# Antibody replacements at a helical site on a gene transfer agent family protein

A phenylalanine at the end of a helix, just before a short glycine- and alanine-containing loop, was the landmark of this site. It belonged to the target, a gene transfer agent family protein (possibly just one domain of it), and the binder was an antibody Fv. All structures and binding outcomes here were computed, and none was measured.

Target sequence: MDFDDQLRRYFATDDLMSVTPDVLASGIEHMRVDFGLAQDGERRFALWAMLHMFGAAPDLDVAFDNEEDRNSARNLMELLERAAPE

Starting Fv: VH: EVQLQQSGPELVKPGASVKVSCKASGYTFTSYGMYWVKQNHGESLEWIAYIYDGGGSSFYNQKFQGKATVTLDKSSSTAFMHLNSLTSEDSAVYYCARGLASPDFWGQGTLVTVSA VL: QAVVTQESALTTSPGETVTLTCRSSTGAITKWHFANWVQEKPDHLFSGLIGVTSIRFPGVPARFSGSLTGDKAVLTITGAQTEDEAIYFCALRMAPRLVFGGGTKLTVL

Predicted starting complex, target first:
Amino acid sequence: MDFDDQLRRYFATDDLMSVTPDVLASGIEHMRVDFGLAQDGERRFALWAMLHMFGAAPDLDVAFDNEEDRNSARNLMELLERAAPE
Amino acid sequence: EVQLQQSGPELVKPGASVKVSCKASGYTFTSYGMYWVKQNHGESLEWIAYIYDGGGSSFYNQKFQGKATVTLDKSSSTAFMHLNSLTSEDSAVYYCARGLASPDFWGQGTLVTVSA
Amino acid sequence: QAVVTQESALTTSPGETVTLTCRSSTGAITKWHFANWVQEKPDHLFSGLIGVTSIRFPGVPARFSGSLTGDKAVLTITGAQTEDEAIYFCALRMAPRLVFGGGTKLTVL
């Protein structure tokens, strides 16, 4: 999972600390829209993980329709809680 | 202008419950989550819970699991925190604060006093 | 359990630059901790200053800046003013948790 790649896609920079509050809010909203539209499982999971870091992820039962994906997301949540990505 | 208006102070007996409200205005309520924070007599802050409307997610500090329940009412743009089975340890000022990655606007606080 | 540590007290003078620090027991603070700074003035008046390490919230004076330095999150007040006398809390997001430091009492004399 490459959170820096997602930053470049949604914020036009990998330096989150250089964005304005308006750019941050817009980027998060863009990610939410793309998550709702995405059908590729890997892309959906990557978007969900980033939204989770921002506190804007949908509930697991809404986000994923199978238990395997929900369990993978729960495992990721535990990892991120202990060690933020680089 | 973002505003978070919390309900007034509560004086309750041990074993009672209280429901603190936090009415939001000046922004799109469903675009942000709500943090709940406890301040013990002007000192330390403790995170209680976070709730985000855009999918129904809520998360709790394990210390407050079973003690606190947080909810949102979209129609009134109001967040609620219910505290049950109160003891003197629960006497504190409680805050709501909106945010996503981190809180940005804070409510004025609600004093809860649990007294026999 | 993560512990977030701040200086308990600092003293500065009007016009001086003062630096408040925030450390995590779990290791280096990164941009993914979304370091947050909040100011508490008398009578429990909380005002958000900075989020996501360095983003000033609307209405926050430009003298407040946030950054990461080494393993720490830092709040810098460039040209402190007497009205900046307050308690400053840092908070780190360890998603979905929010962990507060103990707060730094800043005195401006």

Numbering runs sequentially along each chain and follows no antibody scheme. Binder residues are labelled heavy or light. The landmark, target F54, initially touched light W32, light F34 and heavy A101. Each mutant was compared with the parent, meaning the best design up to that point.

## 1. Light W32L

With light W32L, predicted binding was sharply reduced. The CDR-L1 tryptophan had lain against target F3, L7, M50, F54 and P85, whereas leucine reached only F3 and M53. Leucine is hydrophobic too, so the likely problem was coverage: it could not span what the broad indole ring had. The parent was kept.

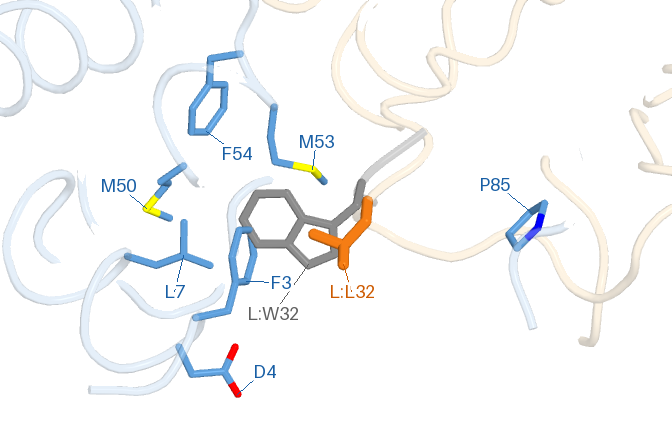
Light W32L near target F3, L7, M50, M53, F54 and P85, with the old side chain gray, the new one orange and target residues blue. Dashes in these pictures mark polar contacts in a single prediction; the text follows the consensus of the predictions, so the two can differ.

## 2. Heavy G55T, light W32Q and light R97K

This combination was expected to be a much weaker binder and was dropped. Glutamine at light 32 touched only target M53. Threonine at heavy 55, in CDR-H2, lost the glycine's backbone hydrogen bond to target D59, and lysine at light 97, in CDR-L3, stayed against target E81 without the salt bridge. Losing the tryptophan again was a plausible cause, but the effects could not be separated.

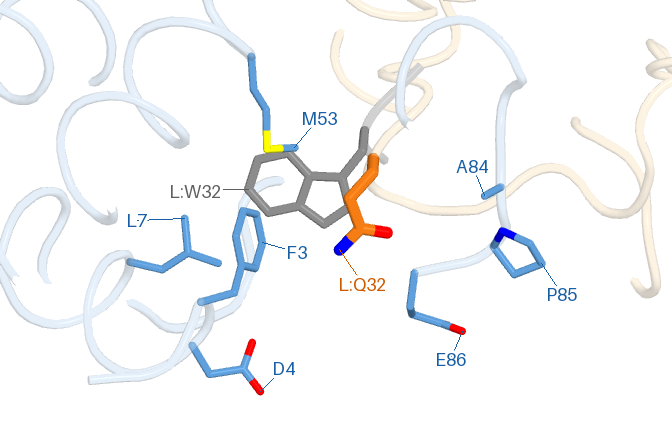
Light W32Q with target F3, L7, M53 and P85.

## 3. Heavy A101I

Heavy A101I was predicted to weaken binding, so alanine stayed. In CDR-H3, isoleucine preserved both the packing and the backbone hydrogen bond with target F54, and added target L24 and I28. Elsewhere, however, light F34 left target L16, light R93 lost its hydrogen bond to target H52, and the light R97 salt bridge disappeared. The branched side chain may have pushed the Fv slightly out of register.

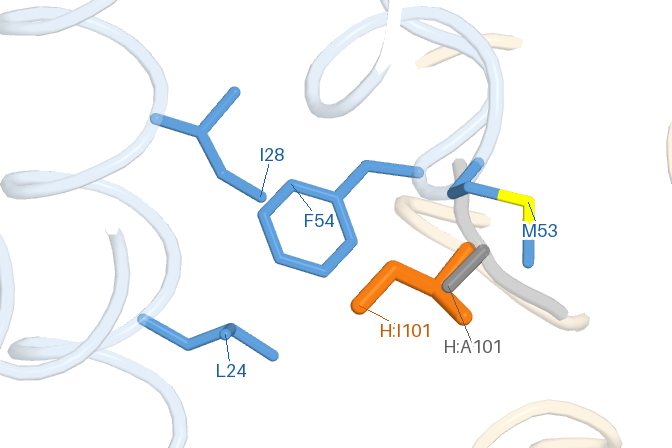
Heavy A101I beside target L24, I28 and F54.

## 4. Heavy Y52D

Heavy Y52D was expected to give a far weaker binder and was discarded. The CDR-H2 tyrosine had hydrogen-bonded to target R32 and rested against R32 and A56. Aspartate might seem a natural partner for arginine, but it is short and brings negative charge to a loop facing target D59. That explanation remained speculative, because the mutant could not be placed reliably on the target.

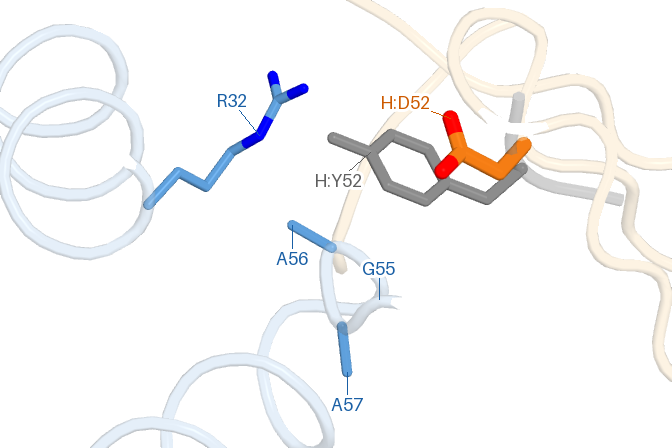
Heavy Y52D laid onto the parent's pose, with target R32, G55, A56 and A57.

## 5. Light S54G

Predicted binding was improved by light S54G, which became the parent. The CDR-L2 serine had hydrogen-bonded to the backbone of target M17. Glycine only grazed that residue, and light F34 also lost touch with target L16. The contacts did not explain the gain, though glycine's backbone freedom may have let the loop sit more comfortably.

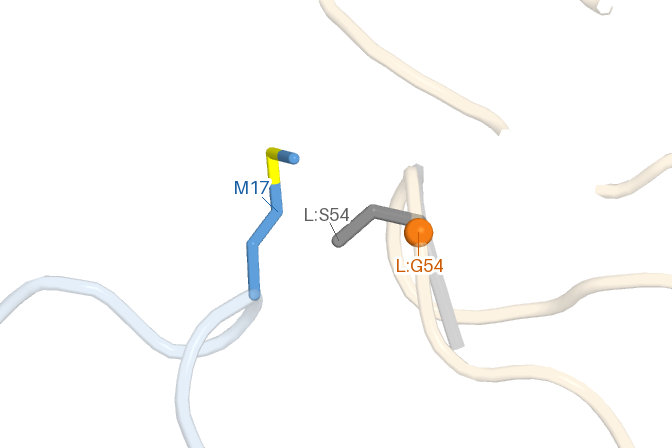
Light S54G next to target M17.

## 6. Light R93K

Light R93K left predicted binding essentially unchanged and was not adopted. In the parent, this CDR-L3 arginine hydrogen-bonded to the backbone of target H52 and M53, while lysine merely brushed M53, F54 and G55. Those bonds therefore seemed dispensable, at least with another long, positive side chain in place.

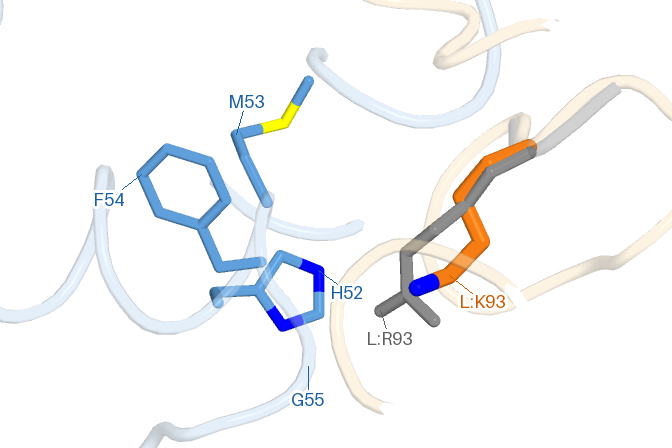
Light R93K with target H52, M53, F54 and G55.

## 7. Light M94Y

Light M94Y was predicted to strengthen binding and was carried forward. Methionine at this CDR-L3 position had hardly reached target E81, but tyrosine settled against both E81 and A83. A rigid ring with a polar tip probably suited this partly charged surface, where the target's last helix gave way to its tail.

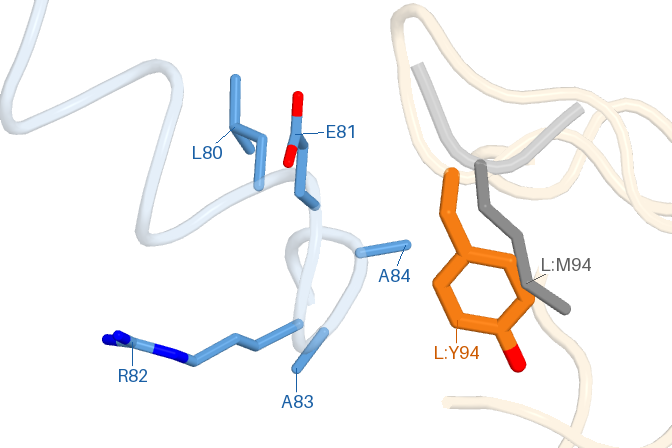
Light M94Y alongside target E81, R82 and A83.

## 8. Heavy G56S, heavy L100I and light G54S

Together these replacements were predicted to weaken binding greatly, and the parent stood. Heavy S56 in CDR-H2 gained a backbone hydrogen bond with target D59, heavy I100 in CDR-H3 added target L24 to its contact with I28, and light S54 recovered its bond to target M17. The added contacts gave no account of the loss. Undoing the favorable light-chain glycine may have contributed, but neither heavy replacement was tested alone.

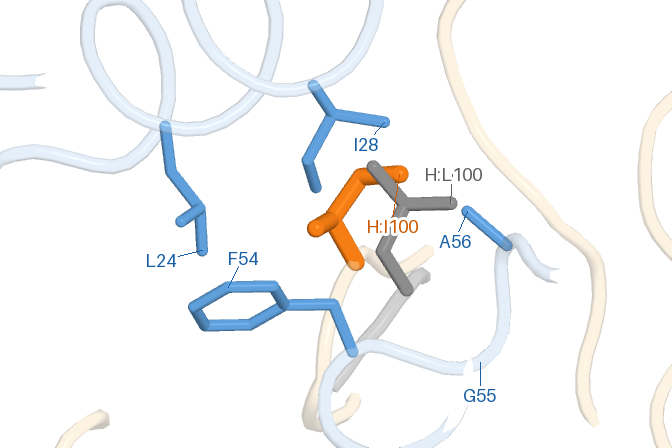
Heavy L100I near target L24, I28 and F54.

## 9. Light R93P

Predicted binding was greatly reduced with light R93P, so arginine remained. Proline made no lasting contact with the target, and light K31, H33 and P96 lost packing against target L7, A84 and E81, respectively. Since lysine had given up the arginine's hydrogen bonds harmlessly, proline more likely did damage by distorting CDR-L3 or removing a long, charged side chain.

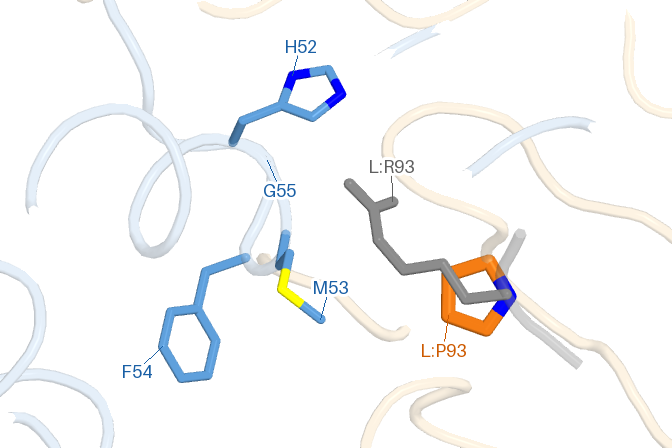
Light R93P with target H52, M53, F54 and G55.

## 10. Heavy Y52Q

Heavy Y52Q was expected to bind about as well as the parent, which was retained. Glutamine gave up target R32 but kept A56 and hydrogen-bonded to the backbone of A57, while heavy S57 gained a bond to target D59. Unlike aspartate, the longer, neutral amide apparently offered an acceptable substitute for the ring.

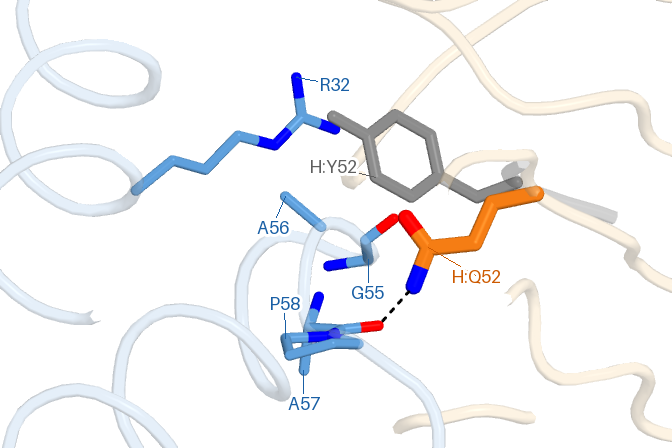
Heavy Y52Q beside target R32, A56 and A57.

## 11. Heavy Y52W, heavy G55W and light Y94K

This mutant was expected to be a far weaker binder and went no further. Heavy W52 leaned on target R32 without the tyrosine's hydrogen bond. Heavy W55 covered target R32, F35, A57 and P58 but lost the backbone bond to D59, and light K94 gave up the packing on target E81 and A83. Heavy A101 also lost its backbone bond to target F54. Crowding in CDR-H2 and removal of the useful light-chain tyrosine were both possible causes.

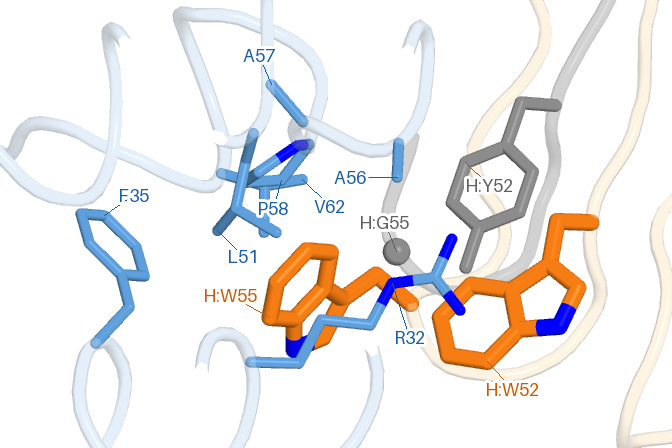
Heavy G55W and heavy Y52W with target R32, F35, A56, A57 and P58.

## 12. Heavy G56L

With heavy G56L, predicted binding was about the same, and glycine was kept. Both residues only skimmed target D59. This CDR-H2 position seemed to have room for a side chain but little for it to grip.

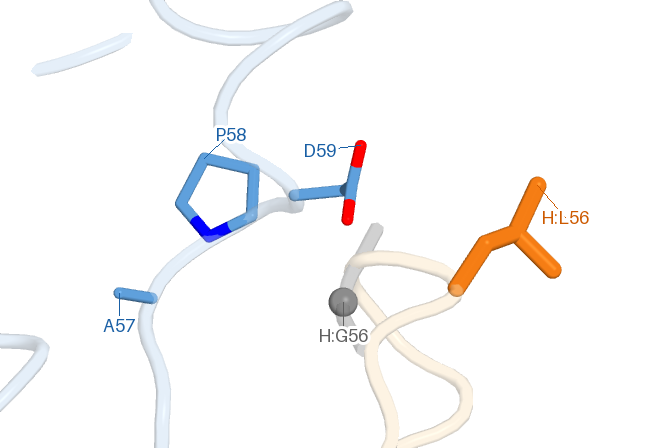
Heavy G56L near target A57, P58 and D59.

## 13. Heavy G56N, light V52Q and light T53F

These replacements were together predicted to strengthen binding, and all passed into the new parent. In CDR-L2, light 52 traded valine's contact with target L16 for a glutamine hydrogen bond to the V19 backbone and packing on L24. Light 53 went from threonine on target M17 to phenylalanine against the hydrophobic L7, L16 and F54. Heavy N56 still only grazed target D59.

Elsewhere, heavy Y32 engaged target P21 and D22, while heavy Y52 lost its bond to target R32. The CDR-L2 pair looked the likelier source of the gain, although no replacement was isolated.

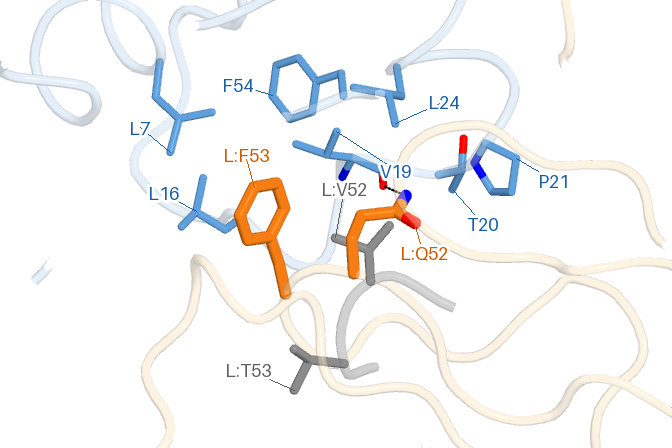
Light V52Q and light T53F among target L7, L16, V19, L24 and F54.

## 14. Light A95Y

Light A95Y was predicted to weaken binding substantially and was set aside. The CDR-L3 tyrosine kept alanine's contact with target M53 and added L80. However, light T30 lost its backbone bond to target P85, light W32 left target D4, and light Q52 left target L24. The ring may have acted as a wedge where only a small residue fitted.

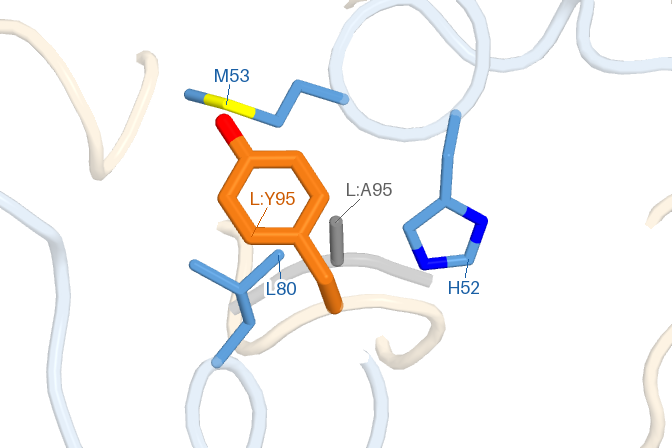
Light A95Y with target H52, M53 and L80.

## 15. Light F34M

Light F34M made no clear difference to predicted binding, so phenylalanine stayed. Methionine at this CDR-L1 position held on to target F54 but not M53, while heavy Y32 and light R93 gained hydrogen bonds to the target backbone. A flexible hydrophobic side chain appeared to be enough here.

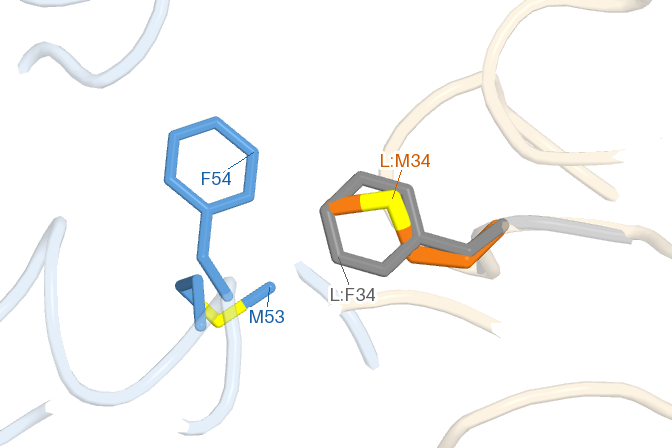
Light F34M against target M53 and F54.

## 16. Heavy Y52I

Heavy Y52I was expected to be a weaker binder and was not kept. Isoleucine touched target A56 just as tyrosine did in this parent. Heavy S57 gained bonds to the backbone of target A57 and D59, but heavy G54 lost its bond to target R32. Given the earlier tolerance of glutamine, branching or the lack of a polar tip may have been the drawback.

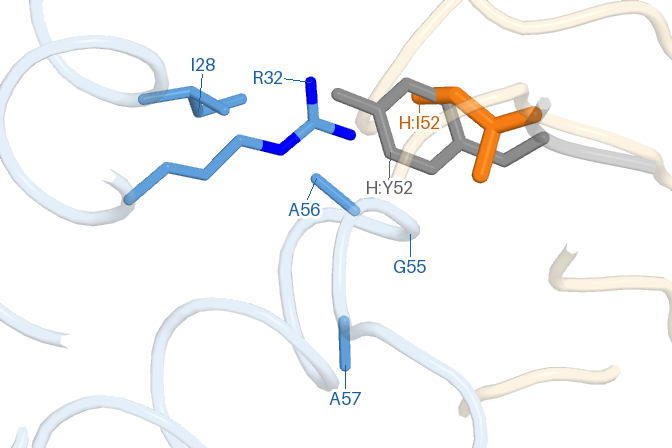
Heavy Y52I near target R32, A56 and A57.

## What the predictions favored

The best design was mutant 13, carrying heavy G56N and light V52Q, T53F, S54G and M94Y. It was expected to be a much stronger binder than the starting Fv, and its interface was modelled with confidence.

Final Fv: VH: EVQLQQSGPELVKPGASVKVSCKASGYTFTSYGMYWVKQNHGESLEWIAYIYDGGNSSFYNQKFQGKATVTLDKSSSTAFMHLNSLTSEDSAVYYCARGLASPDFWGQGTLVTVSA VL: QAVVTQESALTTSPGETVTLTCRSSTGAITKWHFANWVQEKPDHLFSGLIGQFGIRFPGVPARFSGSLTGDKAVLTITGAQTEDEAIYFCALRYAPRLVFGGGTKLTVL

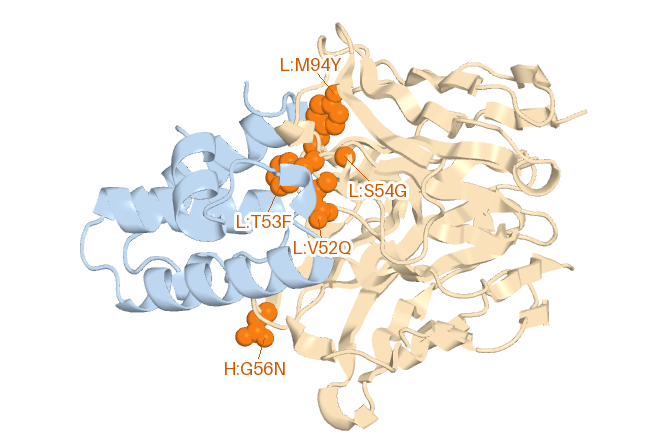
The whole final complex, with the target pale blue, the binder pale orange and side chains that differ from the start as orange spheres.

The predictions favored broad aromatic coverage of the target's hydrophobic surface around F3, L7, L16, M50, M53 and F54. Tryptophan at light 32 was central to this, with phenylalanine or methionine serving at light 34. Tyrosine at light 94 suited target E81 and A83. In CDR-L2, glycine was preferred to serine at light 54, and glutamine and phenylalanine at light 52 and 53 were supported as part of a combination.

On the heavy side, position 52 accepted tyrosine or glutamine, while aspartate and isoleucine fared worse. Heavy G55 and A101 supplied backbone hydrogen bonds to target D59 and F54, although that glycine was never replaced alone.

The changes to avoid were shrinking light W32, putting proline at light 93, and adding bulk at light A95 or heavy A101. Extra contacts at those alanines came with losses elsewhere, so the predictions favored large side chains only where the existing fit seemed to leave room for them.